Researcher: The target is a four helix bundle protein from Bacteroidota: MILSLPHKQLDVYKMGRLLVVACYKLAAAFPPEEKFAMSQQLRRAALSVQLNIAEGSSRKSLQERKRFYEIARGSIIEIDAAIEIAVALQFTTTEQLQETGALLLRCYQMLTKMIYNNL

The starting binder is a nanobody, numbered sequentially along its chain: QLQLQESGPGLVKPSETLSLTCTVSGGSVSSLLYFWSWIRQPPGKGLEWIGHISAVEITDYNPSLENRVTISVDTSKNQFSLKLSSVTAADTAVYYCAREAYDDSGDRTLDYRGQGTLVTVSS

Modeller: All structures and binding effects here are computed, not measured.

Researcher: The first variant gives the binder isoleucine in place of Leu33, arginine in place of Tyr102 and glutamate in place of Arg108. What happens?

Modeller: Leu33 in CDR1 rests against target Glu99, Ala102 and Leu103. In CDR3, Tyr102 hydrogen-bonds to target Asp11 and Arg106 and touches Met15 and Met110, while Arg108 sits near target Lys14. The variant ranks far worse than the start and has no reliable pose. Losing the well-connected tyrosine is a plausible cause, though no mutation is isolated.

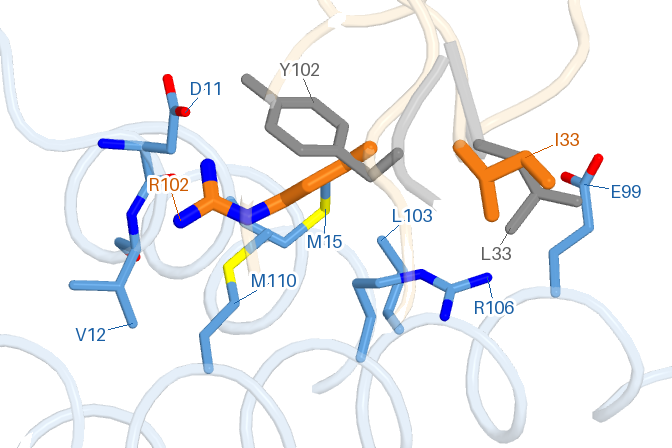
Arginine in place of Tyr102 and isoleucine in place of Leu33 are overlaid on the earlier pose near target Asp11, Leu103 and Arg106, with old side chains gray, new ones orange and target residues blue. Each close-up shows one of several predicted models, with close polar atoms joined by dashes; the discussion ignores those that don't recur across predictions.

Researcher: What about lysine in place of Leu32, serine in place of Asp60 and glutamate in place of Asp103?

Modeller: Leu32 touches target Ala22 and bonds through its backbone to Glu99. Asp60 in CDR2 meets target Lys14 and forms a salt bridge with Arg17, while Asp103 grazes target Arg106. Predicted binding is far weaker. No clear arrangement emerges, perhaps because a nonpolar contact and a charge pair disappear together.

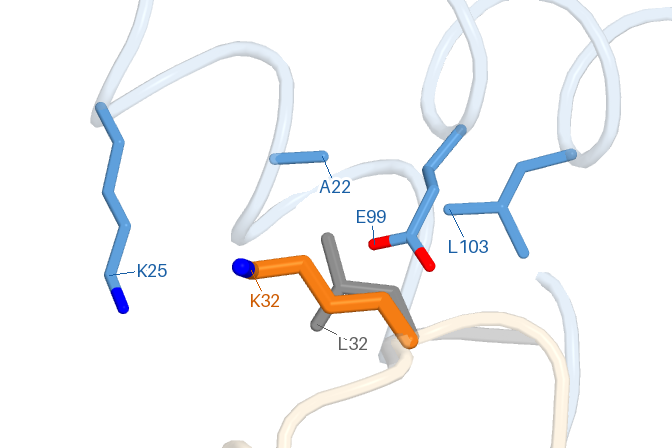
Lysine in place of Leu32 is overlaid on the earlier pose beside target Ala22, Lys25, Glu99 and Leu103.

Researcher: And tryptophan in place of Asp104, alone?

Modeller: This CDR3 aspartate forms a salt bridge with target Arg106. The mutation is predicted to impair binding, leaving the binder's placement uncertain. A bulky, neutral ring probably cannot make up for the attraction between acid and arginine.

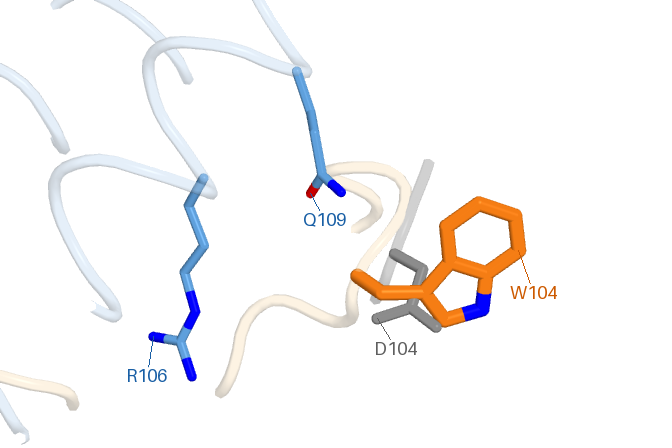
Tryptophan in place of Asp104 appears with target Arg106 and Gln109.

Researcher: How do lysine in place of Asp60 and tryptophan in place of Asp103 fare?

Modeller: Asp60 lies against target Lys14 and Arg17, and Asp103 just reaches target Arg106. This pair ranks far worse, without a dependable pose. Lysine would bring a positive charge to an already positive patch, so repulsion is likely, though the tryptophan may contribute.

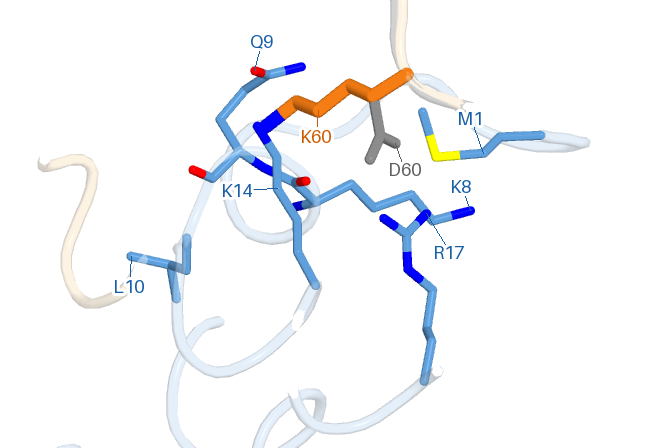
Lysine in place of Asp60 is overlaid on the earlier pose near target Lys14 and Arg17.

Researcher: Suppose the binder has glycine in place of Asp60, alanine in place of Gly106 and glutamate in place of Arg108.

Modeller: Asp60 pairs with target Arg17, Gly106 skims target Asp11 and Met110, and Arg108 faces a like charge in target Lys14. The combination is predicted to diminish binding greatly, and its contacts are unresolved. Any relief from reversing the charge at 108 seems outweighed, possibly by the missing acid at 60.

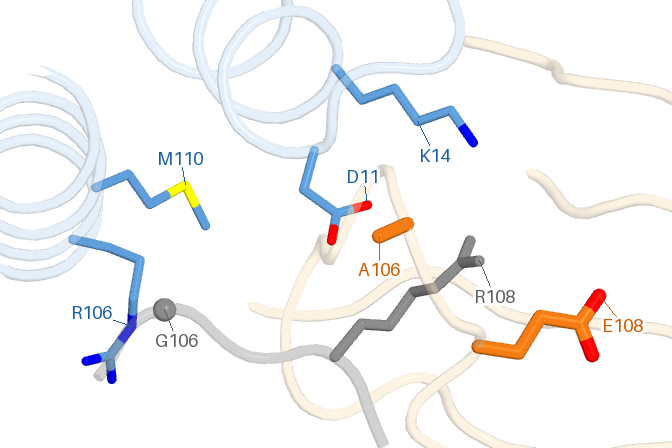
Glutamate in place of Arg108 and alanine in place of Gly106 are overlaid on the earlier pose near target Asp11, Lys14 and Met110.

Researcher: What comes of isoleucine in place of Asp60 with tryptophan in place of Asp107?

Modeller: These aspartates form salt bridges with target Arg17 and Lys113, respectively. Predicted binding is far weaker, so the starting sequence remains the best design so far. The variant finds no convincing position, which suggests that hydrophobic bulk is a poor substitute for at least one of these charge pairs.

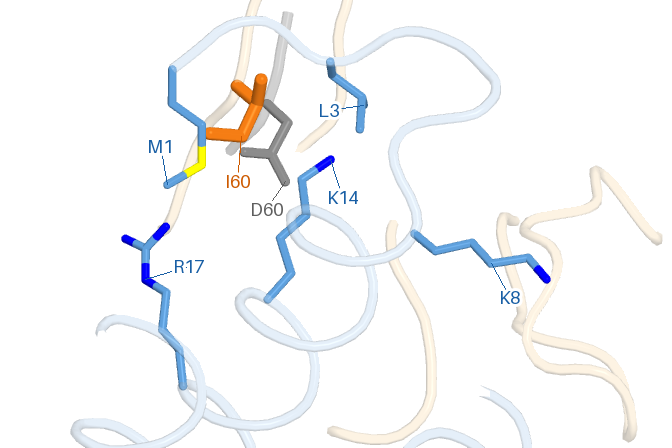
Isoleucine in place of Asp60 is shown with target Lys8, Lys14 and Arg17.

Researcher: What does aspartate in place of Ser54 do?

Modeller: Ser54 in CDR2 only brushes target Leu18. The variant ranks better and becomes the best design so far. Asp54 lies against target Leu18 and takes over the salt bridge to Arg17, while binder Asp60 now pairs with target Lys14 and binder Val56 gains contact with Leu18. The likely benefit is that each of these neighbouring positive charges has its own acidic partner.

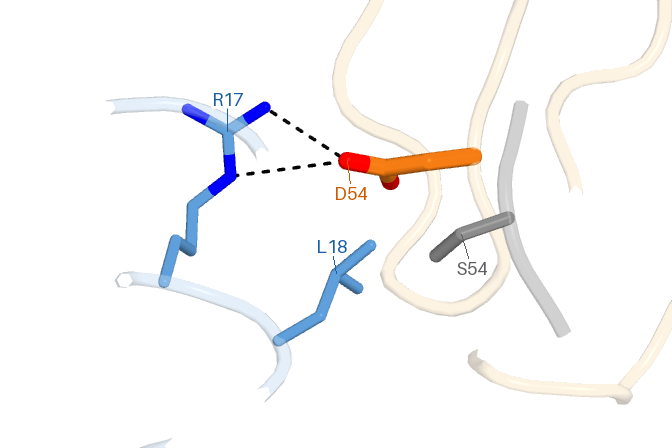
Aspartate in place of Ser54 is shown with target Arg17 and Leu18.

Researcher: With Asp54 carried forward, what about valine in place of Thr109?

Modeller: Thr109 in CDR3 has no consistent contact with the target. Predicted binding is essentially unchanged, and the mutation is not kept. Valine makes no lasting contact either, so exchanging a hydroxyl for a methyl probably matters little here.

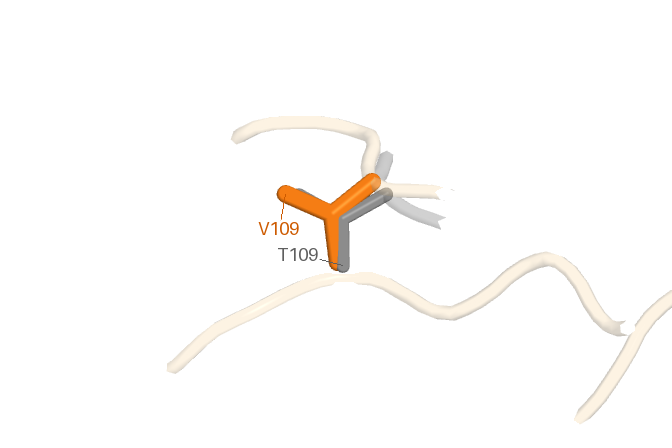
Valine in place of Thr109 is shown with no target residue close enough to draw.

Researcher: And glycine in place of Glu57 with isoleucine in place of Gly106?

Modeller: Glu57 in CDR2 has no regular partner, and Gly106 lightly touches target Met110. The variant ranks about the same, so neither mutation stays. Ile106 does reach target Gln109, Met110 and Lys113. The contacts don't explain why that brings no net gain.

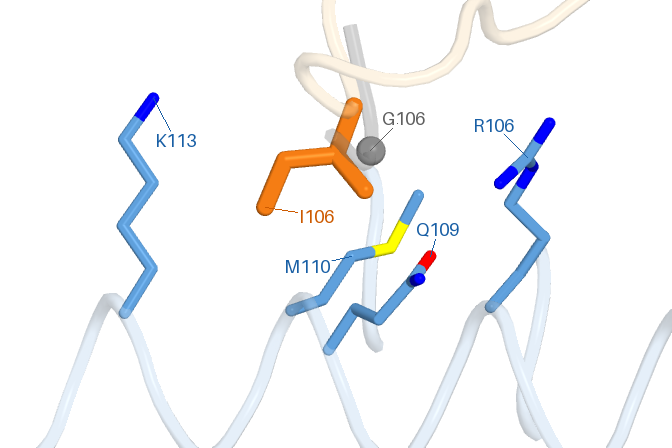
Isoleucine in place of Gly106 appears among target Arg106, Gln109, Met110 and Lys113.

Researcher: What if isoleucine in place of Gly106 comes with isoleucine in place of Val56?

Modeller: Gly106 grazes target Met110, and Val56 in CDR2 sits on target Leu18 and Val21. This combination ranks worse. Ile56 keeps those partners and Ile106 meets target Met110 and Lys113, but binder Asp54 loses its salt bridge to Arg17. That loss may explain the decline, though it cannot be assigned to either mutation.

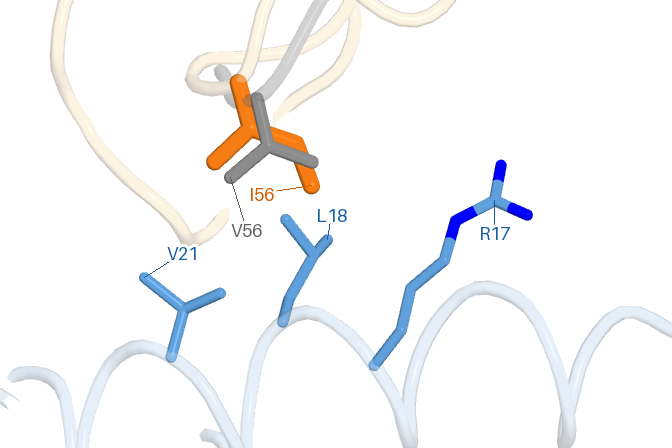
Isoleucine in place of Val56 is shown beside target Arg17, Leu18 and Val21.

Researcher: How does aspartate in place of Leu32 fare?

Modeller: Leu32 nestles against Ala22 and Leu103 on the target's helices. This single mutation is predicted to impair binding severely, and no trustworthy pose remains. Those nonpolar side chains probably offer a carboxylate nothing in return for the water it would have to shed.

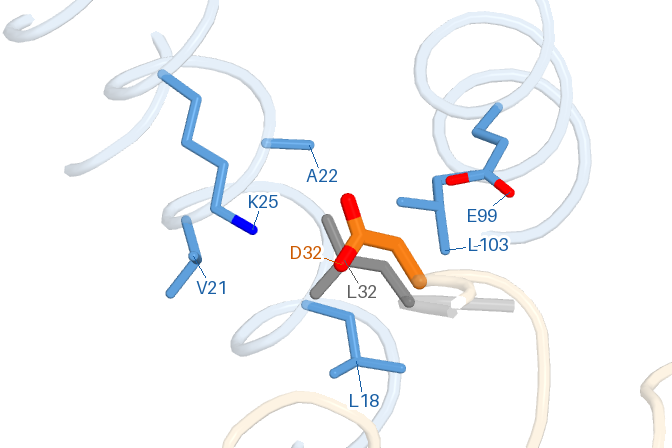
Aspartate in place of Leu32 appears with target Leu18, Ala22, Glu99 and Leu103.

Researcher: What about tyrosine in place of Phe35?

Modeller: Phe35 in CDR1 lies against target Lys14, Met15 and Leu18. Predicted binding is weaker. Tyrosine only skims those same residues, suggesting that in this design the added hydroxyl keeps the ring from seating as closely.

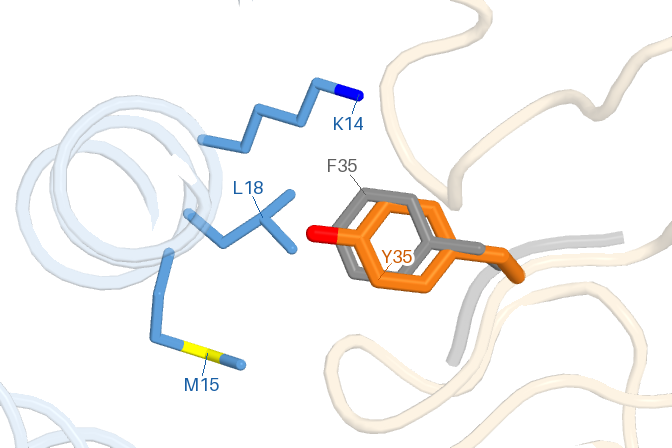
Tyrosine in place of Phe35 is shown with target Lys14, Met15 and Leu18.

Researcher: Consider serine in place of Asp54, isoleucine in place of Val56 and lysine in place of Asp103.

Modeller: Asp54 pairs with target Arg17, Val56 covers target Leu18 and Val21, and Asp103 brushes target Arg106. The variant ranks far worse and cannot be placed reliably. Undoing the helpful acid at 54 probably hurts, and lysine near the target's Arg106 may add repulsion.

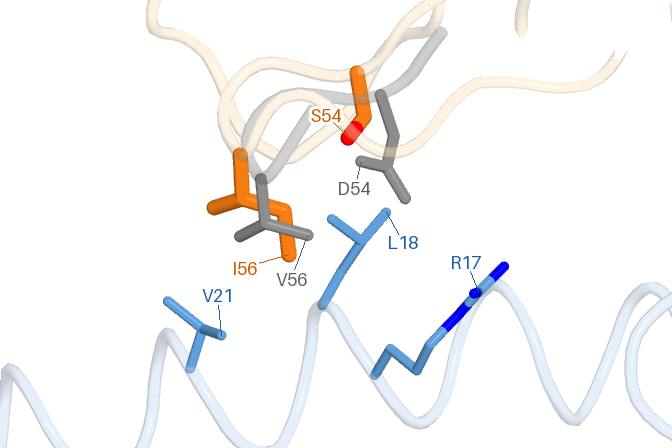
Isoleucine in place of Val56 and serine in place of Asp54 appear with target Arg17, Leu18 and Val21.

Researcher: What follows from aspartate in place of Leu32, proline in place of Ser105 and glutamate in place of Asp107?

Modeller: Leu32 touches target Ala22 and Leu103, while target Lys113 is held by the backbone of Ser105 and the charge of Asp107. Predicted binding is far weaker, with no settled pose. Asp32 was very damaging alone and could account for this, leaving the effects of the CDR3 mutations unknown.

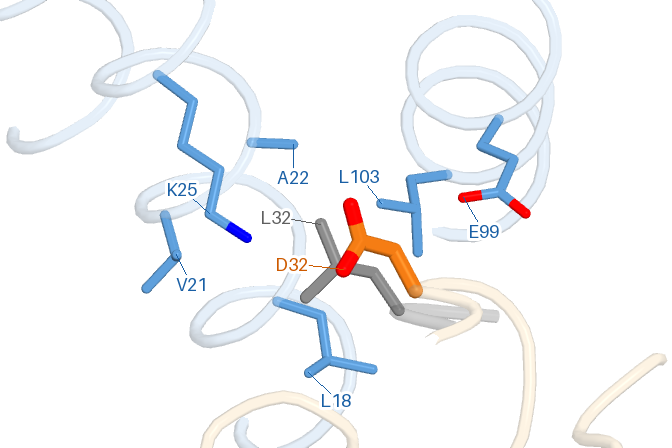
Aspartate in place of Leu32 is drawn near target Val21, Ala22, Glu99 and Leu103.

Researcher: And tyrosine in place of Val56?

Modeller: The valine fits against target Leu18 and Val21. Tyrosine is predicted to diminish binding sharply, so the Asp54 variant remains the best design so far. There is no dependable structure to inspect, but the large ring probably needs more room than this spot offers.

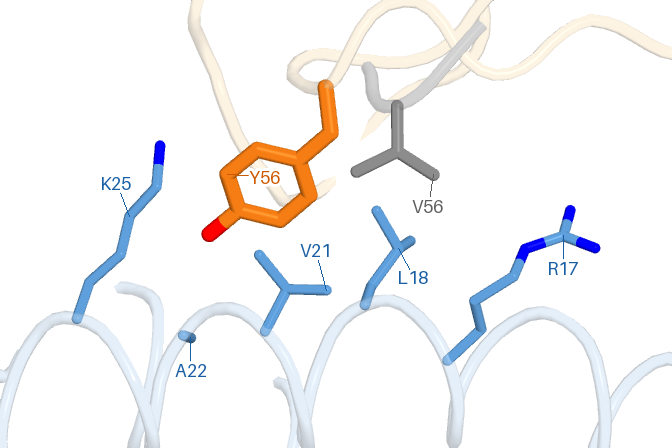
Tyrosine in place of Val56 appears with target Arg17, Leu18, Val21 and Lys25.

Researcher: How about glycine in place of Ile58 with leucine in place of Gly106?

Modeller: Ile58 in CDR2 leans on target Arg17, and Gly106 scarcely reaches target Met110. The pair is predicted to boost binding, and both mutations are carried forward. Leu106 settles against target Arg106, Gln109, Met110 and Lys113, while Gly58 only grazes Arg17. Binder Ser105 loses its backbone bond to Lys113, and binder Arg108 loses a salt bridge to target Asp11. Leucine's contact with methionine and the carbon stems of its neighbours may outweigh those losses, although neither mutation appears alone.

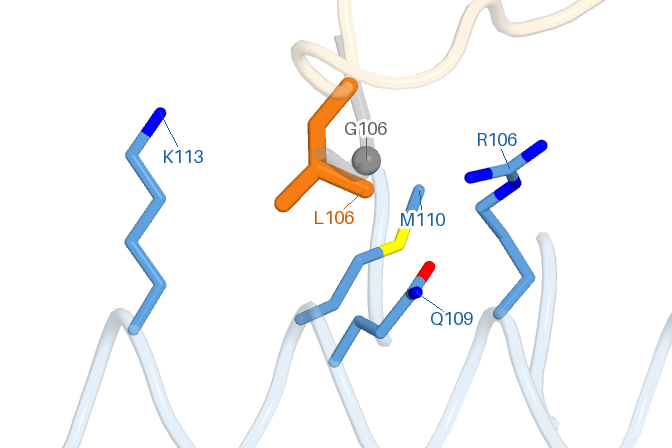
Leucine in place of Gly106 is shown among target Arg106, Gln109, Met110 and Lys113.

Researcher: On that design, what about tyrosine in place of Phe35, isoleucine in place of Val56 and glutamate in place of Asp60?

Modeller: Here Phe35 only brushes target Met15, Val56 touches target Leu18 and Val21, and Asp60 pairs with target Lys14. The variant ranks better, and all three mutations stay. Tyr35 rests on Lys14, Ile56 adds contact with target Arg17, and Glu60 keeps the salt bridge while reaching target Gln9. Binder His52 also gains a hydrogen bond to Lys14. Tyr35 and Ile56 both appeared in variants that ranked worse, so their value probably depends on their surroundings, perhaps the longer acid or room left by Gly58.

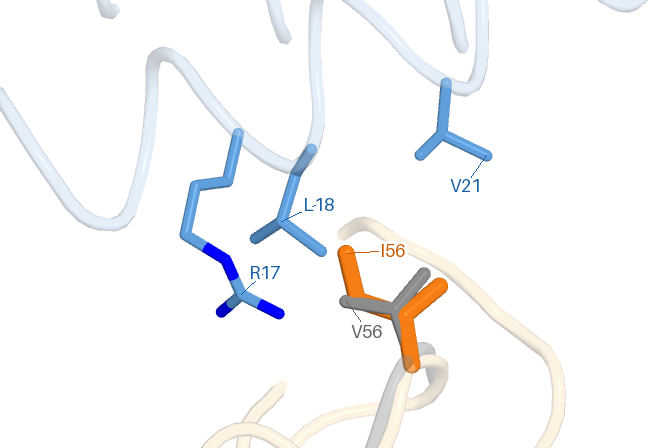
Isoleucine in place of Val56 is drawn with target Arg17, Leu18 and Val21.

Researcher: Which design is best overall?

Modeller: That last variant, with Tyr35, Asp54, Ile56, Gly58, Glu60 and Leu106, ranks far better than the start and has a confidently predicted interface. Its sequence is: QLQLQESGPGLVKPSETLSLTCTVSGGSVSSLLYYWSWIRQPPGKGLEWIGHIDAIEGTEYNPSLENRVTISVDTSKNQFSLKLSSVTAADTAVYYCAREAYDDSLDRTLDYRGQGTLVTVSS

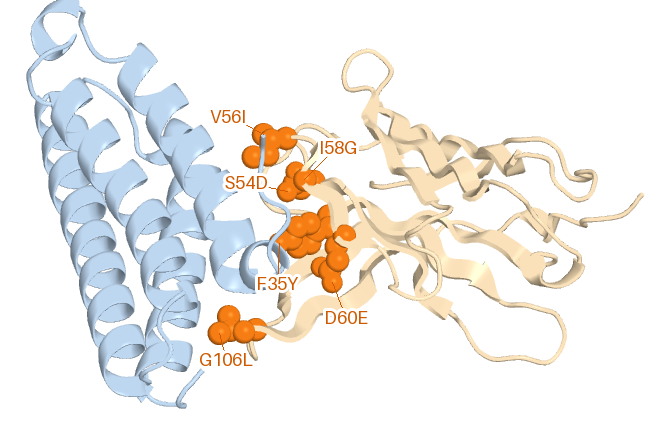
The whole final complex shows the target in pale blue and the binder in pale orange, with side chains that differ from the start as orange spheres.

Researcher: What does this target want from a binder?

Modeller: The predictions favor acids facing its positive charges, especially binder Asp54 against target Arg17 and an acid at binder position 60 against target Lys14. They also favor aliphatic side chains on its nonpolar patch: binder Leu32 and Leu33 around target Ala22, Ala102 and Leu103, and valine or, in the right setting, isoleucine at binder position 56 over target Leu18 and Val21.

In CDR3, the favored design keeps Tyr102, with its hydrogen bond to target Asp11 and its ring against Met15 and Met110. It also places Leu106 on target Met110, a gain seen together with Gly58 in CDR2.

The predictions argue against a charge at binder position 32, tyrosine at 56 and tryptophan at 104, and every variant lacking an acid at 60 ranks far worse, though each carries other mutations. Tyr35 and Ile56 are favored only in the final combination, so such modest increases in size are best judged together with their neighbours.